Substitutions in a minibinder against a Streptomyces F5/8 type C domain-containing protein

The target was an F5/8 type C domain-containing protein from Streptomyces, or possibly one domain of it.

Target sequence: MRRSVYNMLVAKPTIAPALIASTTSGAAVDRLVDGDAARSAMILIHAGTVTDGTHTIEVQDSPNGSDWTAVAAEFLQGSEPAITSSNDAQVHEIGYTGHQRYLRVVSTVSGSPATGGVYGATVLLGYGRKMPPSRA

Starting binder sequence: SRRMSEEEVEELFRRLDREVGGESPYLDFIKAILTGFRDNMEIAMIVLYADYAAASEEDRKKFEKALEVVERVFDEFFEDEDE

The two are predicted to dock like this:
Amino acid sequence: MRRSVYNMLVAKPTIAPALIASTTSGAAVDRLVDGDAARSAMILIHAGTVTDGTHTIEVQDSPNGSDWTAVAAEFLQGSEPAITSSNDAQVHEIGYTGHQRYLRVVSTVSGSPATGGVYGATVLLGYGRKMPPSRA
Amino acid sequence: SRRMSEEEVEELFRRLDREVGGESPYLDFIKAILTGFRDNMEIAMIVLYADYAAASEEDRKKFEKALEVVERVFDEFFEDEDE
């Protein structure tokens, strides 16, 4: 039985889209889907307008969904952004090559923003398998 | 996998601006996703639907009109294509 590549791709939000003006810890994303082996993961930070503040993105992983550690740079493809009004209105992509079961994103907000920014963060599971042609 | 031409992106954004206007704080957010995944619109929609489901009830209302416009315009753009 053949499946479309899109039937295998799952998007799991870790930071729900909102106007964010303060430090936010995202929800845990379980990389095991339907009890199968952990799928490959890409982290997306989708930013609309970020009016003020510095929103520093950290990808964290965990063996159990409770004990979180920042992912070492050697296990990330790309860079964790610090999002401001200068690099807003775009998607920032970070690949994950680590081995932990759970992922989340933490946004640490500094600069005492009066307004903040509209953004969210999503873990794409299954990215990099039989994906249609794209930049990634 | 369907990509949007530069002209199609411009038309979609004109339709969003006209029908949604500047009243939604999520308009730039949705445009960023569409621009970032213009080479694979199926991924763009998977992400948009996931964001819609994760958003608060209040924020989902701000999404709905924009999502309806995106869906309608995609049906128009891809009506005569296999995929």

All structures and outcomes described here were computed, not measured.

1. Ile33His/Asp39Ser changed the binder's Ile33, which lay against target His46 from helix 2, and Asp39, a loop residue with no lasting contact. Predicted binding was much weaker than for the starting design. The mutant could not be placed reliably on the target. Losing the nonpolar contact at position 33 is a plausible cause, although the loop substitution may have contributed.

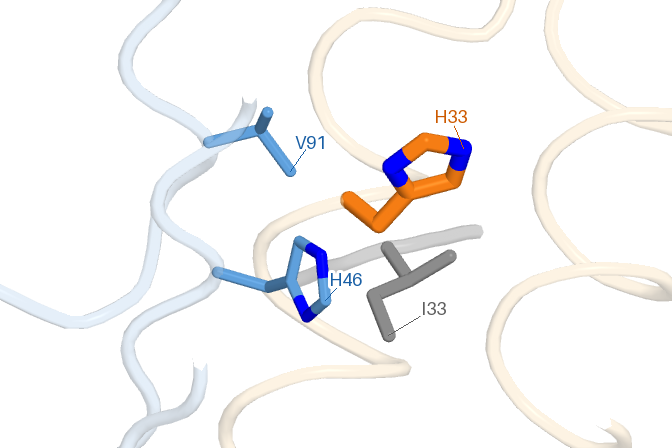
Ile33His overlaid on the earlier pose near target His46 and Val91, with the old side chain gray, the new one orange and target residues blue. Dashes in these pictures mark polar contacts in a single prediction; the description keeps to bonds found in a majority of the models.

2. Asn40Asp/Ile46Val altered two binder residues that met target Tyr6: Asn40 hydrogen-bonded to it from a loop, and Ile46 packed against it from helix 3. The modelled interface deteriorated. Asp40 made no stable contact, Val46 touched target Ala11 instead, and binder Tyr26 lost its backbone hydrogen bonds to target Pro17 and Ala18. Either the added charge or the shorter side chain could have been responsible.

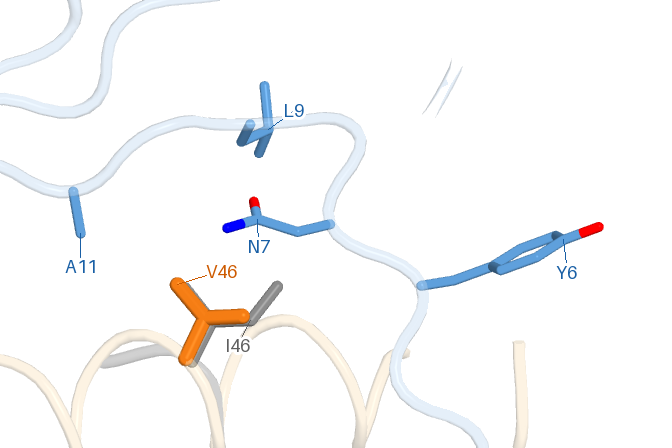
Ile46Val with target Tyr6, Asn7, Leu9 and Ala11.

3. Ala50Lys lengthened a helix 3 residue that rested on target Ala11 and Pro13. Predicted binding was essentially unchanged, and the starting design was retained. Lys50 kept the same partners, probably because the hydrocarbon part of lysine can cover a nonpolar patch while its charge stays in water.

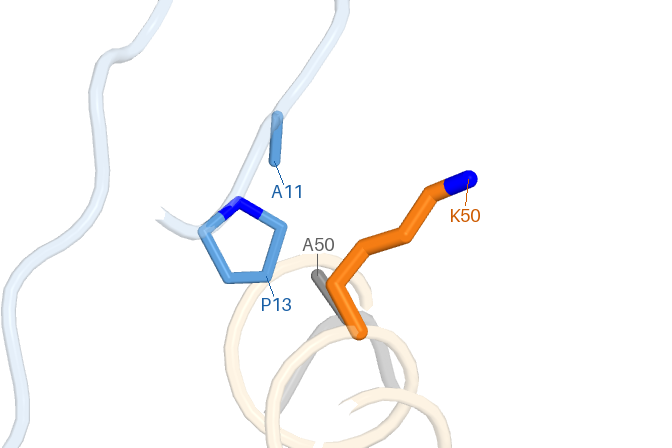
Ala50Lys with target Ala11 and Pro13.

4. Asp28Glu/Phe29Ala changed neighbours in helix 2. Asp28 touched target Gly48 and hydrogen-bonded to Thr49, while Phe29 lay against target Pro17, His46, Val118 and Tyr119. This mutant underperformed badly in silico, with no dependable binding pose. Removing such a well-surrounded ring seems the likelier cause, but neither substitution was tested alone.

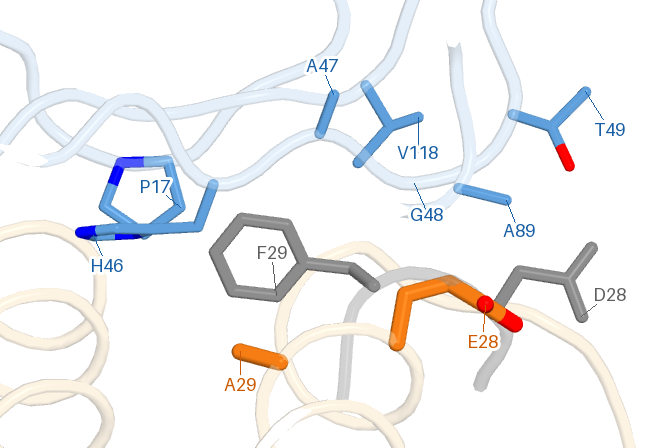
Asp28Glu/Phe29Ala overlaid on the earlier pose, with target residues including Pro17, His46, Gly48, Thr49 and Val118.

5. Glu42Ile replaced an acidic helix 3 residue that leaned on target Tyr6. Predicted binding was reduced. Ile42 found no regular partner, and binder Tyr26 exchanged its backbone hydrogen bonds to target Pro17 and Ala18 for one to Leu19. A branched, nonpolar side chain may be poorly suited to what was probably an exposed position.

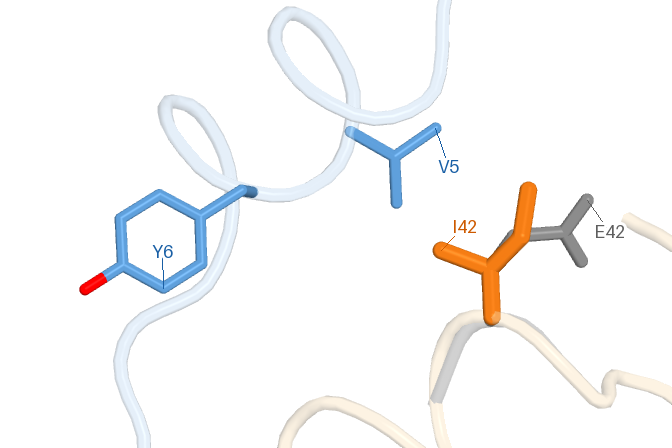
Glu42Ile with target Val5 and Tyr6.

6. Gly36His added a side chain in helix 2 where glycine had made no consistent target contact. The modelled interface improved, and this mutant became the best design so far. His36 packed against Val91 and Glu93 on a target strand and hydrogen-bonded to Glu93, while binder Phe37 gave up its contact with Val91. Histidine probably suited the spot because its ring can both cover a nonpolar side chain and donate a hydrogen bond to a carboxylate.

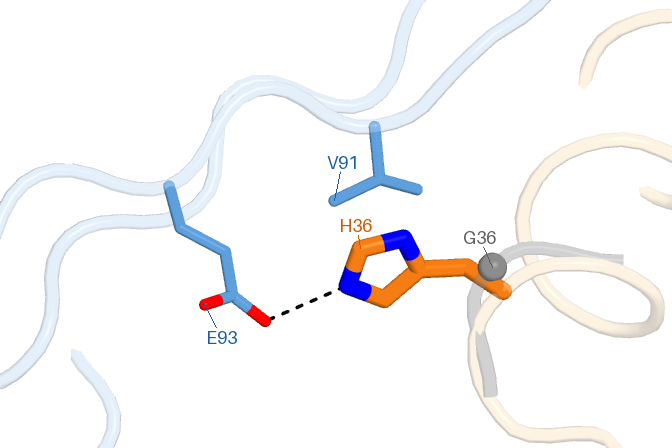
Gly36His with target Val91 and Glu93.

7. Arg3Asn/Phe29His was built on the His36 design. Binder Arg3 sat in a loop without a lasting contact, and Phe29 now touched target Pro17, His46, Ala47, Val118 and Tyr119. Predicted binding was weaker. Asn3 also stayed clear of the target, while His29 hydrogen-bonded to target His46 and packed only against His46 and Ala47. The narrower packing may have mattered, but an indirect effect of Asn3 could not be excluded.

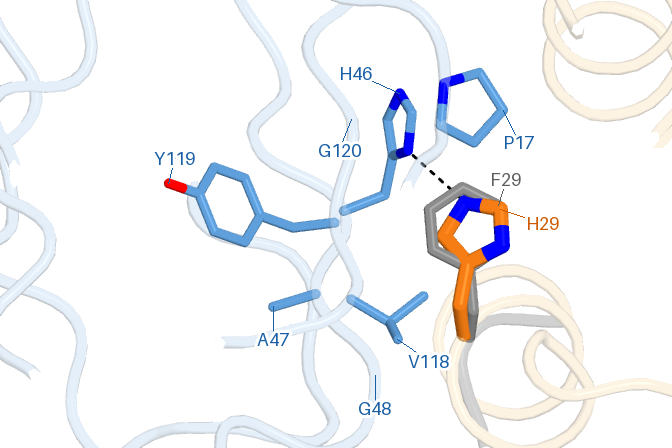
Phe29His with target residues including Pro17, His46, Ala47, Val118 and Tyr119.

8. Ser1Leu changed the binder's first residue, which only grazed target Tyr6. The mutant underperformed the best design so far in silico. Leu1 made no persistent contact, and binder Tyr26 left target Pro17 and gained a hydrogen bond to the backbone of Leu19. These contacts offered no clear explanation.

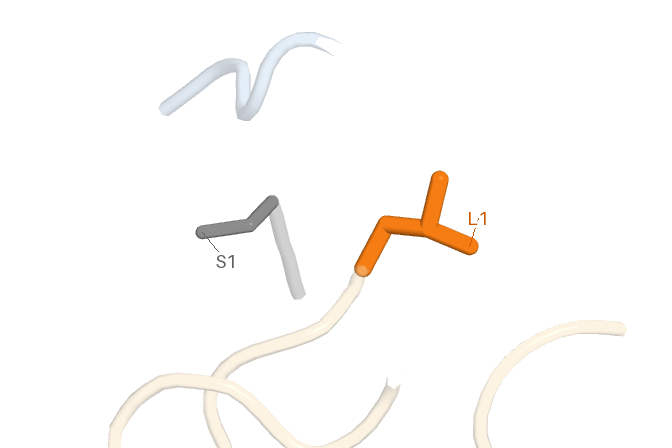
Ser1Leu, with the old binder overlaid on the new pose and no target residue close enough to draw.

9. Asp28Thr/Phe29His replaced the aspartate beside target Gly48 and Thr49, together with the phenylalanine lying across target Pro17, His46, Ala47, Val118 and Tyr119. Predicted binding was stronger, and both substitutions joined His36 in the best design so far. Thr28 packed on target Gly48 and Ala89. His29 hydrogen-bonded to both the side chain and backbone of target His46 and touched Ala47 and Val118, while binder Pro25 reached target Thr49 and binder Asp59 reached Ala18. Because His29 also appeared in mutant 7, its value seemed to depend on context: the small, neutral Thr28 may have let it settle more closely.

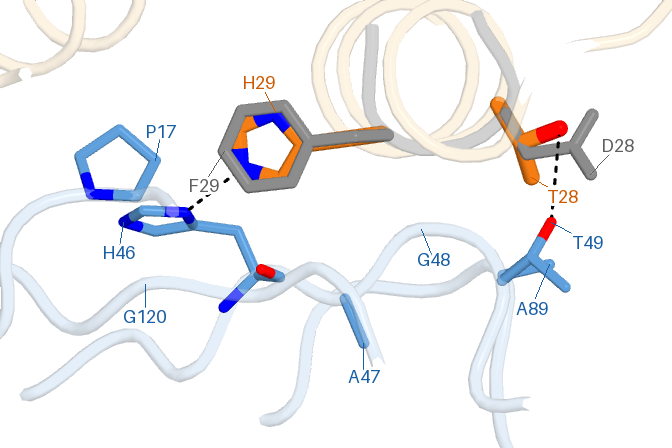
Asp28Thr/Phe29His with target residues including His46, Ala47, Gly48, Thr49 and Ala89.

10. His29Thr/Phe63Met removed two binder rings, the histidine bonded to target His46 and a helix 4 phenylalanine resting on target Pro17. The modelled interface deteriorated sharply. Thr29 still touched target His46 and Ala47 and hydrogen-bonded to the backbone of Gly48, but it lost the bonds to His46 and the contact with Val118. Met63 only brushed Pro17. Both replacements probably covered the surface less well, so the loss could not be assigned to one.

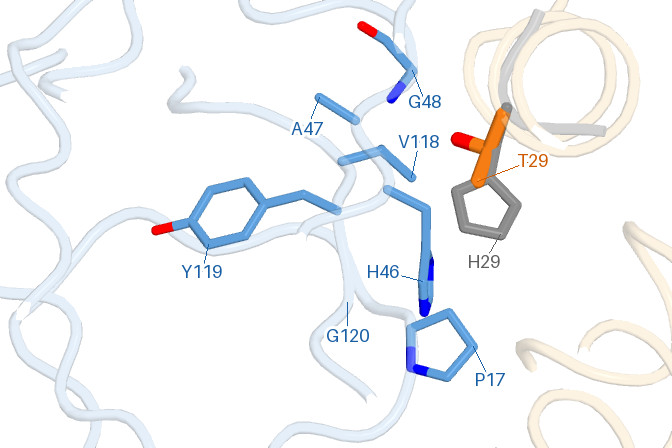
His29Thr with target residues including His46, Ala47, Gly48 and Val118.

11. Ala32Gly removed the helix 2 methyl group that sat against target Ala89 and Gln90. Predicted binding was greatly reduced. Gly32 made only glancing contact with target Ala89 and Val91, binder His29 lost target Val118, and binder Ala50 lost target Ala11. The methyl probably filled a snug space, and glycine's flexibility may also have loosened the helix.

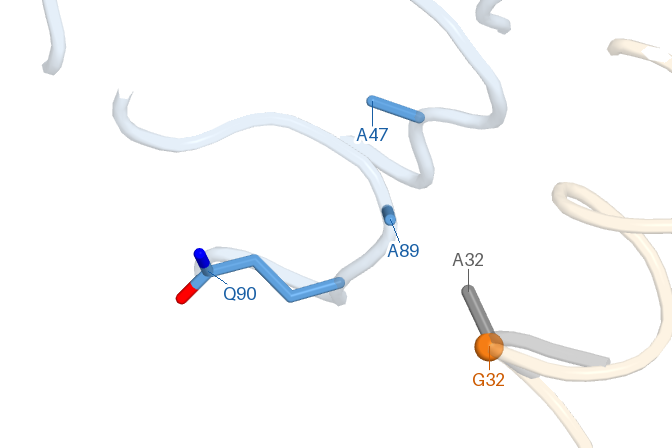
Ala32Gly with target Ala47, Ala89 and Gln90.

12. Ile46Ala/Glu81Leu changed binder Ile46, which in the best design so far packed on target Ala11, and Glu81, a helix 4 residue with no regular contact. The mutant fell far behind in silico and had no credible pose. Alanine may have been too short to replace isoleucine's packing, though losing a charge at position 81 could also have affected the binder.

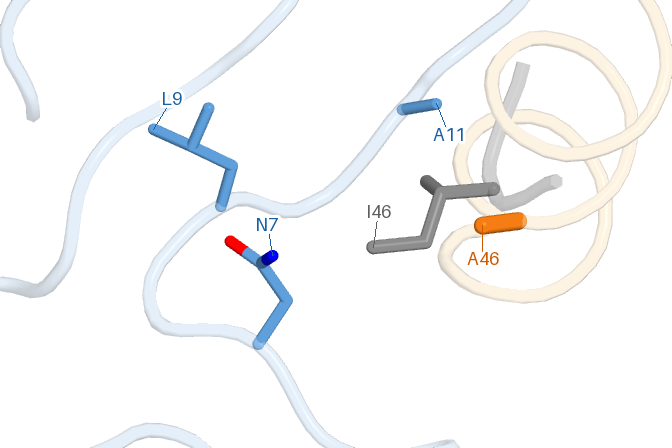
Ile46Ala overlaid on the earlier pose near target Asn7, Leu9 and Ala11.

13. Ile46Arg put a long, charged side chain in place of the isoleucine against target Ala11. Predicted binding was far weaker. The binder shifted on the target, leaving Arg46 just within reach of target Ser40. Binder His29 lost a hydrogen bond to target His46 and its packing on Ala47 and Val118. This single substitution suggested that a bulky charge fitted poorly here and could disturb the neighbouring helix's contacts too.

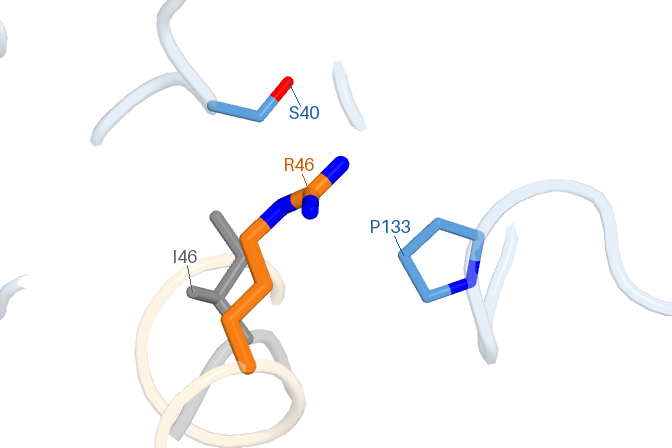
Ile46Arg with target Ser40 and Pro133, the old binder overlaid on the new pose.

14. Ile43Tyr/Val47Thr altered helix 3, where Ile43 lay on target Leu9 and Val47 lightly touched target Leu44, His46 and Leu124. Predicted binding dropped steeply, and no reliable complex emerged. Both substitutions brought hydroxyl groups toward a leucine-rich surface, and tyrosine added bulk, so either may have been a poor match.

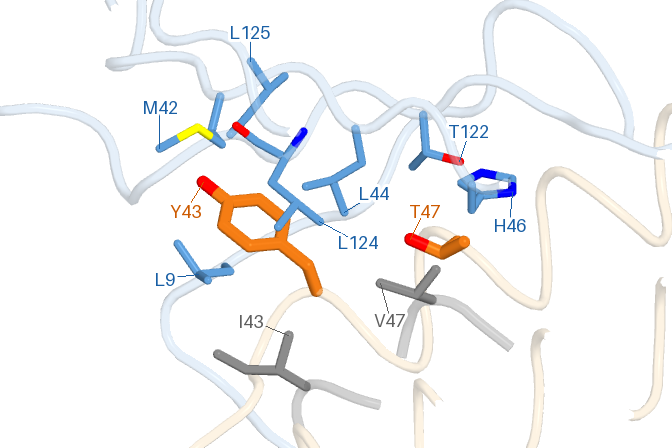
Ile43Tyr/Val47Thr overlaid on the earlier pose, with target residues including Leu9, Leu44, His46 and Leu124.

15. Glu42Asp shortened a binder residue that no longer had a steady target contact. The modelled interface was about as good as before, and Glu42 was kept. Asp42 likewise had no partner. Together with mutant 5, this suggested that a polar or acidic character mattered more here than length.

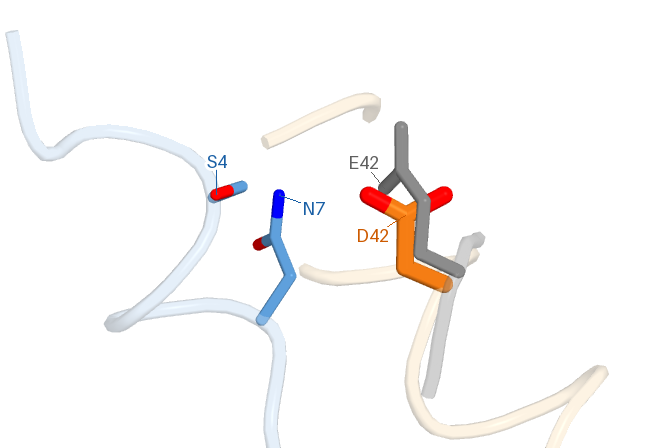
Glu42Asp with target Ser4 and Asn7.

16. Ala32Thr/His36Val changed the alanine against target Ala89 and Gln90 and the histidine against target Val91 and Glu93. Predicted binding was severely reduced, with no convincing pose. Threonine may have crowded position 32, and valine could not hydrogen-bond to Glu93. Both also branch close to the backbone, which tends to disfavor a helix, but their effects were not separated.

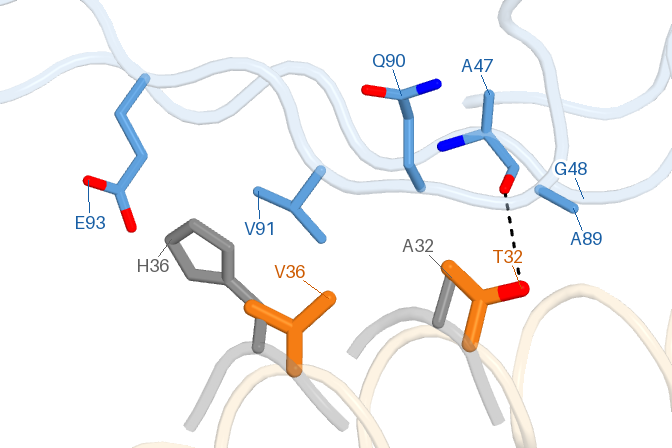
Ala32Thr/His36Val with target residues including Ala89, Gln90, Val91 and Glu93.

17. Ile33Ala/Ile46Leu replaced the binder isoleucines touching target His46 and Ala11, respectively. The mutant underperformed by a wide margin in silico, and its placement was uncertain. Truncating Ile33 was the more drastic change and echoed mutant 1, although leucine's different shape at position 46 may also have mattered.

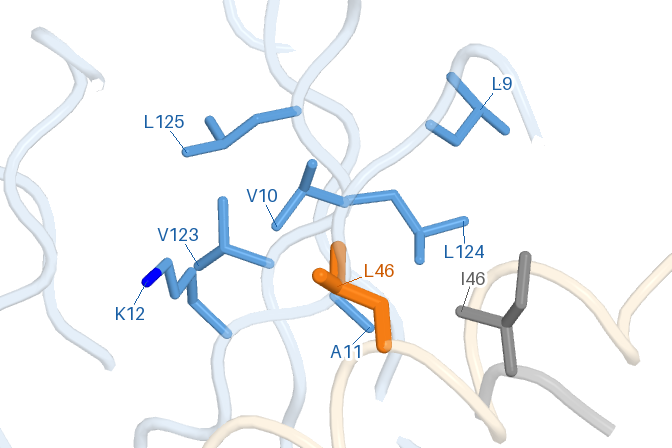
Ile46Leu overlaid on the earlier pose, with target residues including Leu9, Ala11 and Leu124.

18. His29Leu/Val47Trp changed the histidine hydrogen-bonded to target His46 and the valine skimming target Leu44, His46 and Leu124. The modelled interface deteriorated greatly. Leu29 packed on target His46, Ala47, Val118 and Tyr119, while Trp47 reached target Leu44, His46, Val91 and Thr122 and hydrogen-bonded to Thr122. Broader contact evidently did not guarantee a better fit: the lost His29 hydrogen bonds or crowding by tryptophan may have outweighed it.

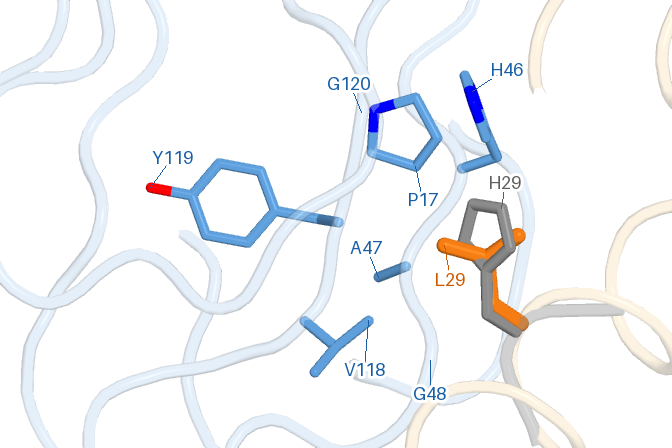
His29Leu with target residues including His46, Ala47, Val118 and Tyr119.

19. Thr28Arg replaced the helix 2 threonine resting on target Gly48 and Ala89. Predicted binding was effectively unchanged, so Thr28 stayed. Arg28 touched target Gly48, hydrogen-bonded to Thr49 and formed a salt bridge with Asp88, while binder His29 lost target Val118. The new polar interactions may simply have offset the lost packing.

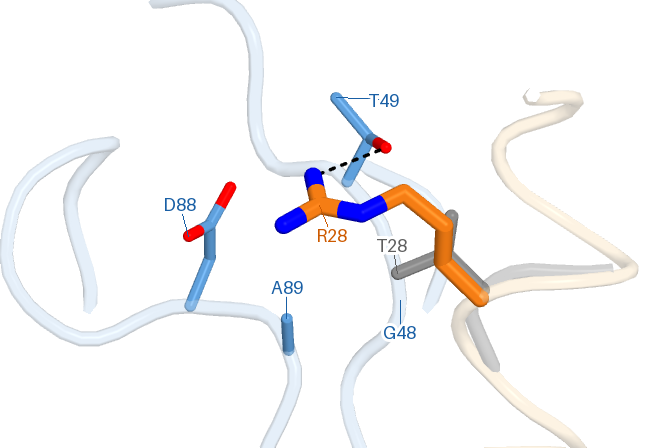
Thr28Arg with target Gly48, Thr49, Asp88 and Ala89.

The best design overall was mutant 9, carrying Asp28Thr/Phe29His/Gly36His. Its interface was modelled with confidence, and its predicted binding was much stronger than that of the starting design.

Final binder sequence: SRRMSEEEVEELFRRLDREVGGESPYLTHIKAILTHFRDNMEIAMIVLYADYAAASEEDRKKFEKALEVVERVFDEFFEDEDE

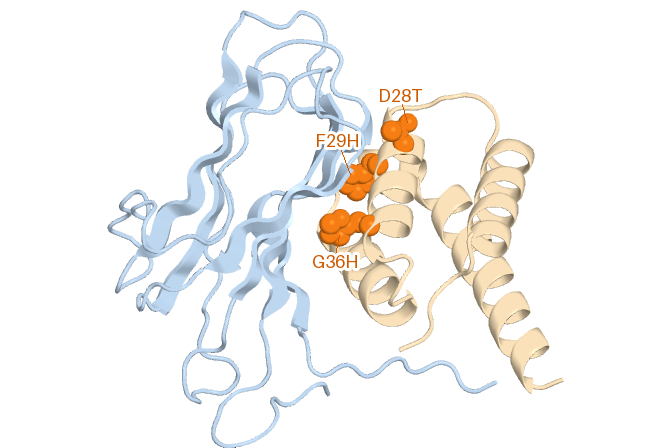
The whole final complex, with the target pale blue, the binder pale orange and side chains that differ from the start as orange spheres.

The predictions favored a binder whose helix 2 fitted closely along the target strands bearing His46 and Val91. Histidine at binder position 36, meeting target Val91 and Glu93, gave the only gain traceable to a single substitution. Position 32 preferred alanine against target Ala89 and Gln90. Position 29 appeared to need a ring beside target His46, with histidine favored when paired with threonine or arginine at 28. Ile33 also seemed worth keeping, although it was only changed alongside other residues.

On helix 3, the predictions favored medium-sized nonpolar side chains: Ile43 at target Leu9, Ile46 at Ala11 and Val47 near Leu44, with the evidence coming mostly from paired substitutions. Position 42 did best with an acidic residue, and position 50 accepted alanine or lysine. Binder Asp51, hydrogen-bonded to target His46, and Pro25, Tyr26, Phe37, Ala54, Asp59 and Phe63 completed the interface, but none was tested alone.

The models argued against glycine at binder position 32, arginine at 46, isoleucine at 42 and leucine at 1. Less directly, they discouraged small side chains at 29 and 33, and bulky or polar ones at 43 and 47.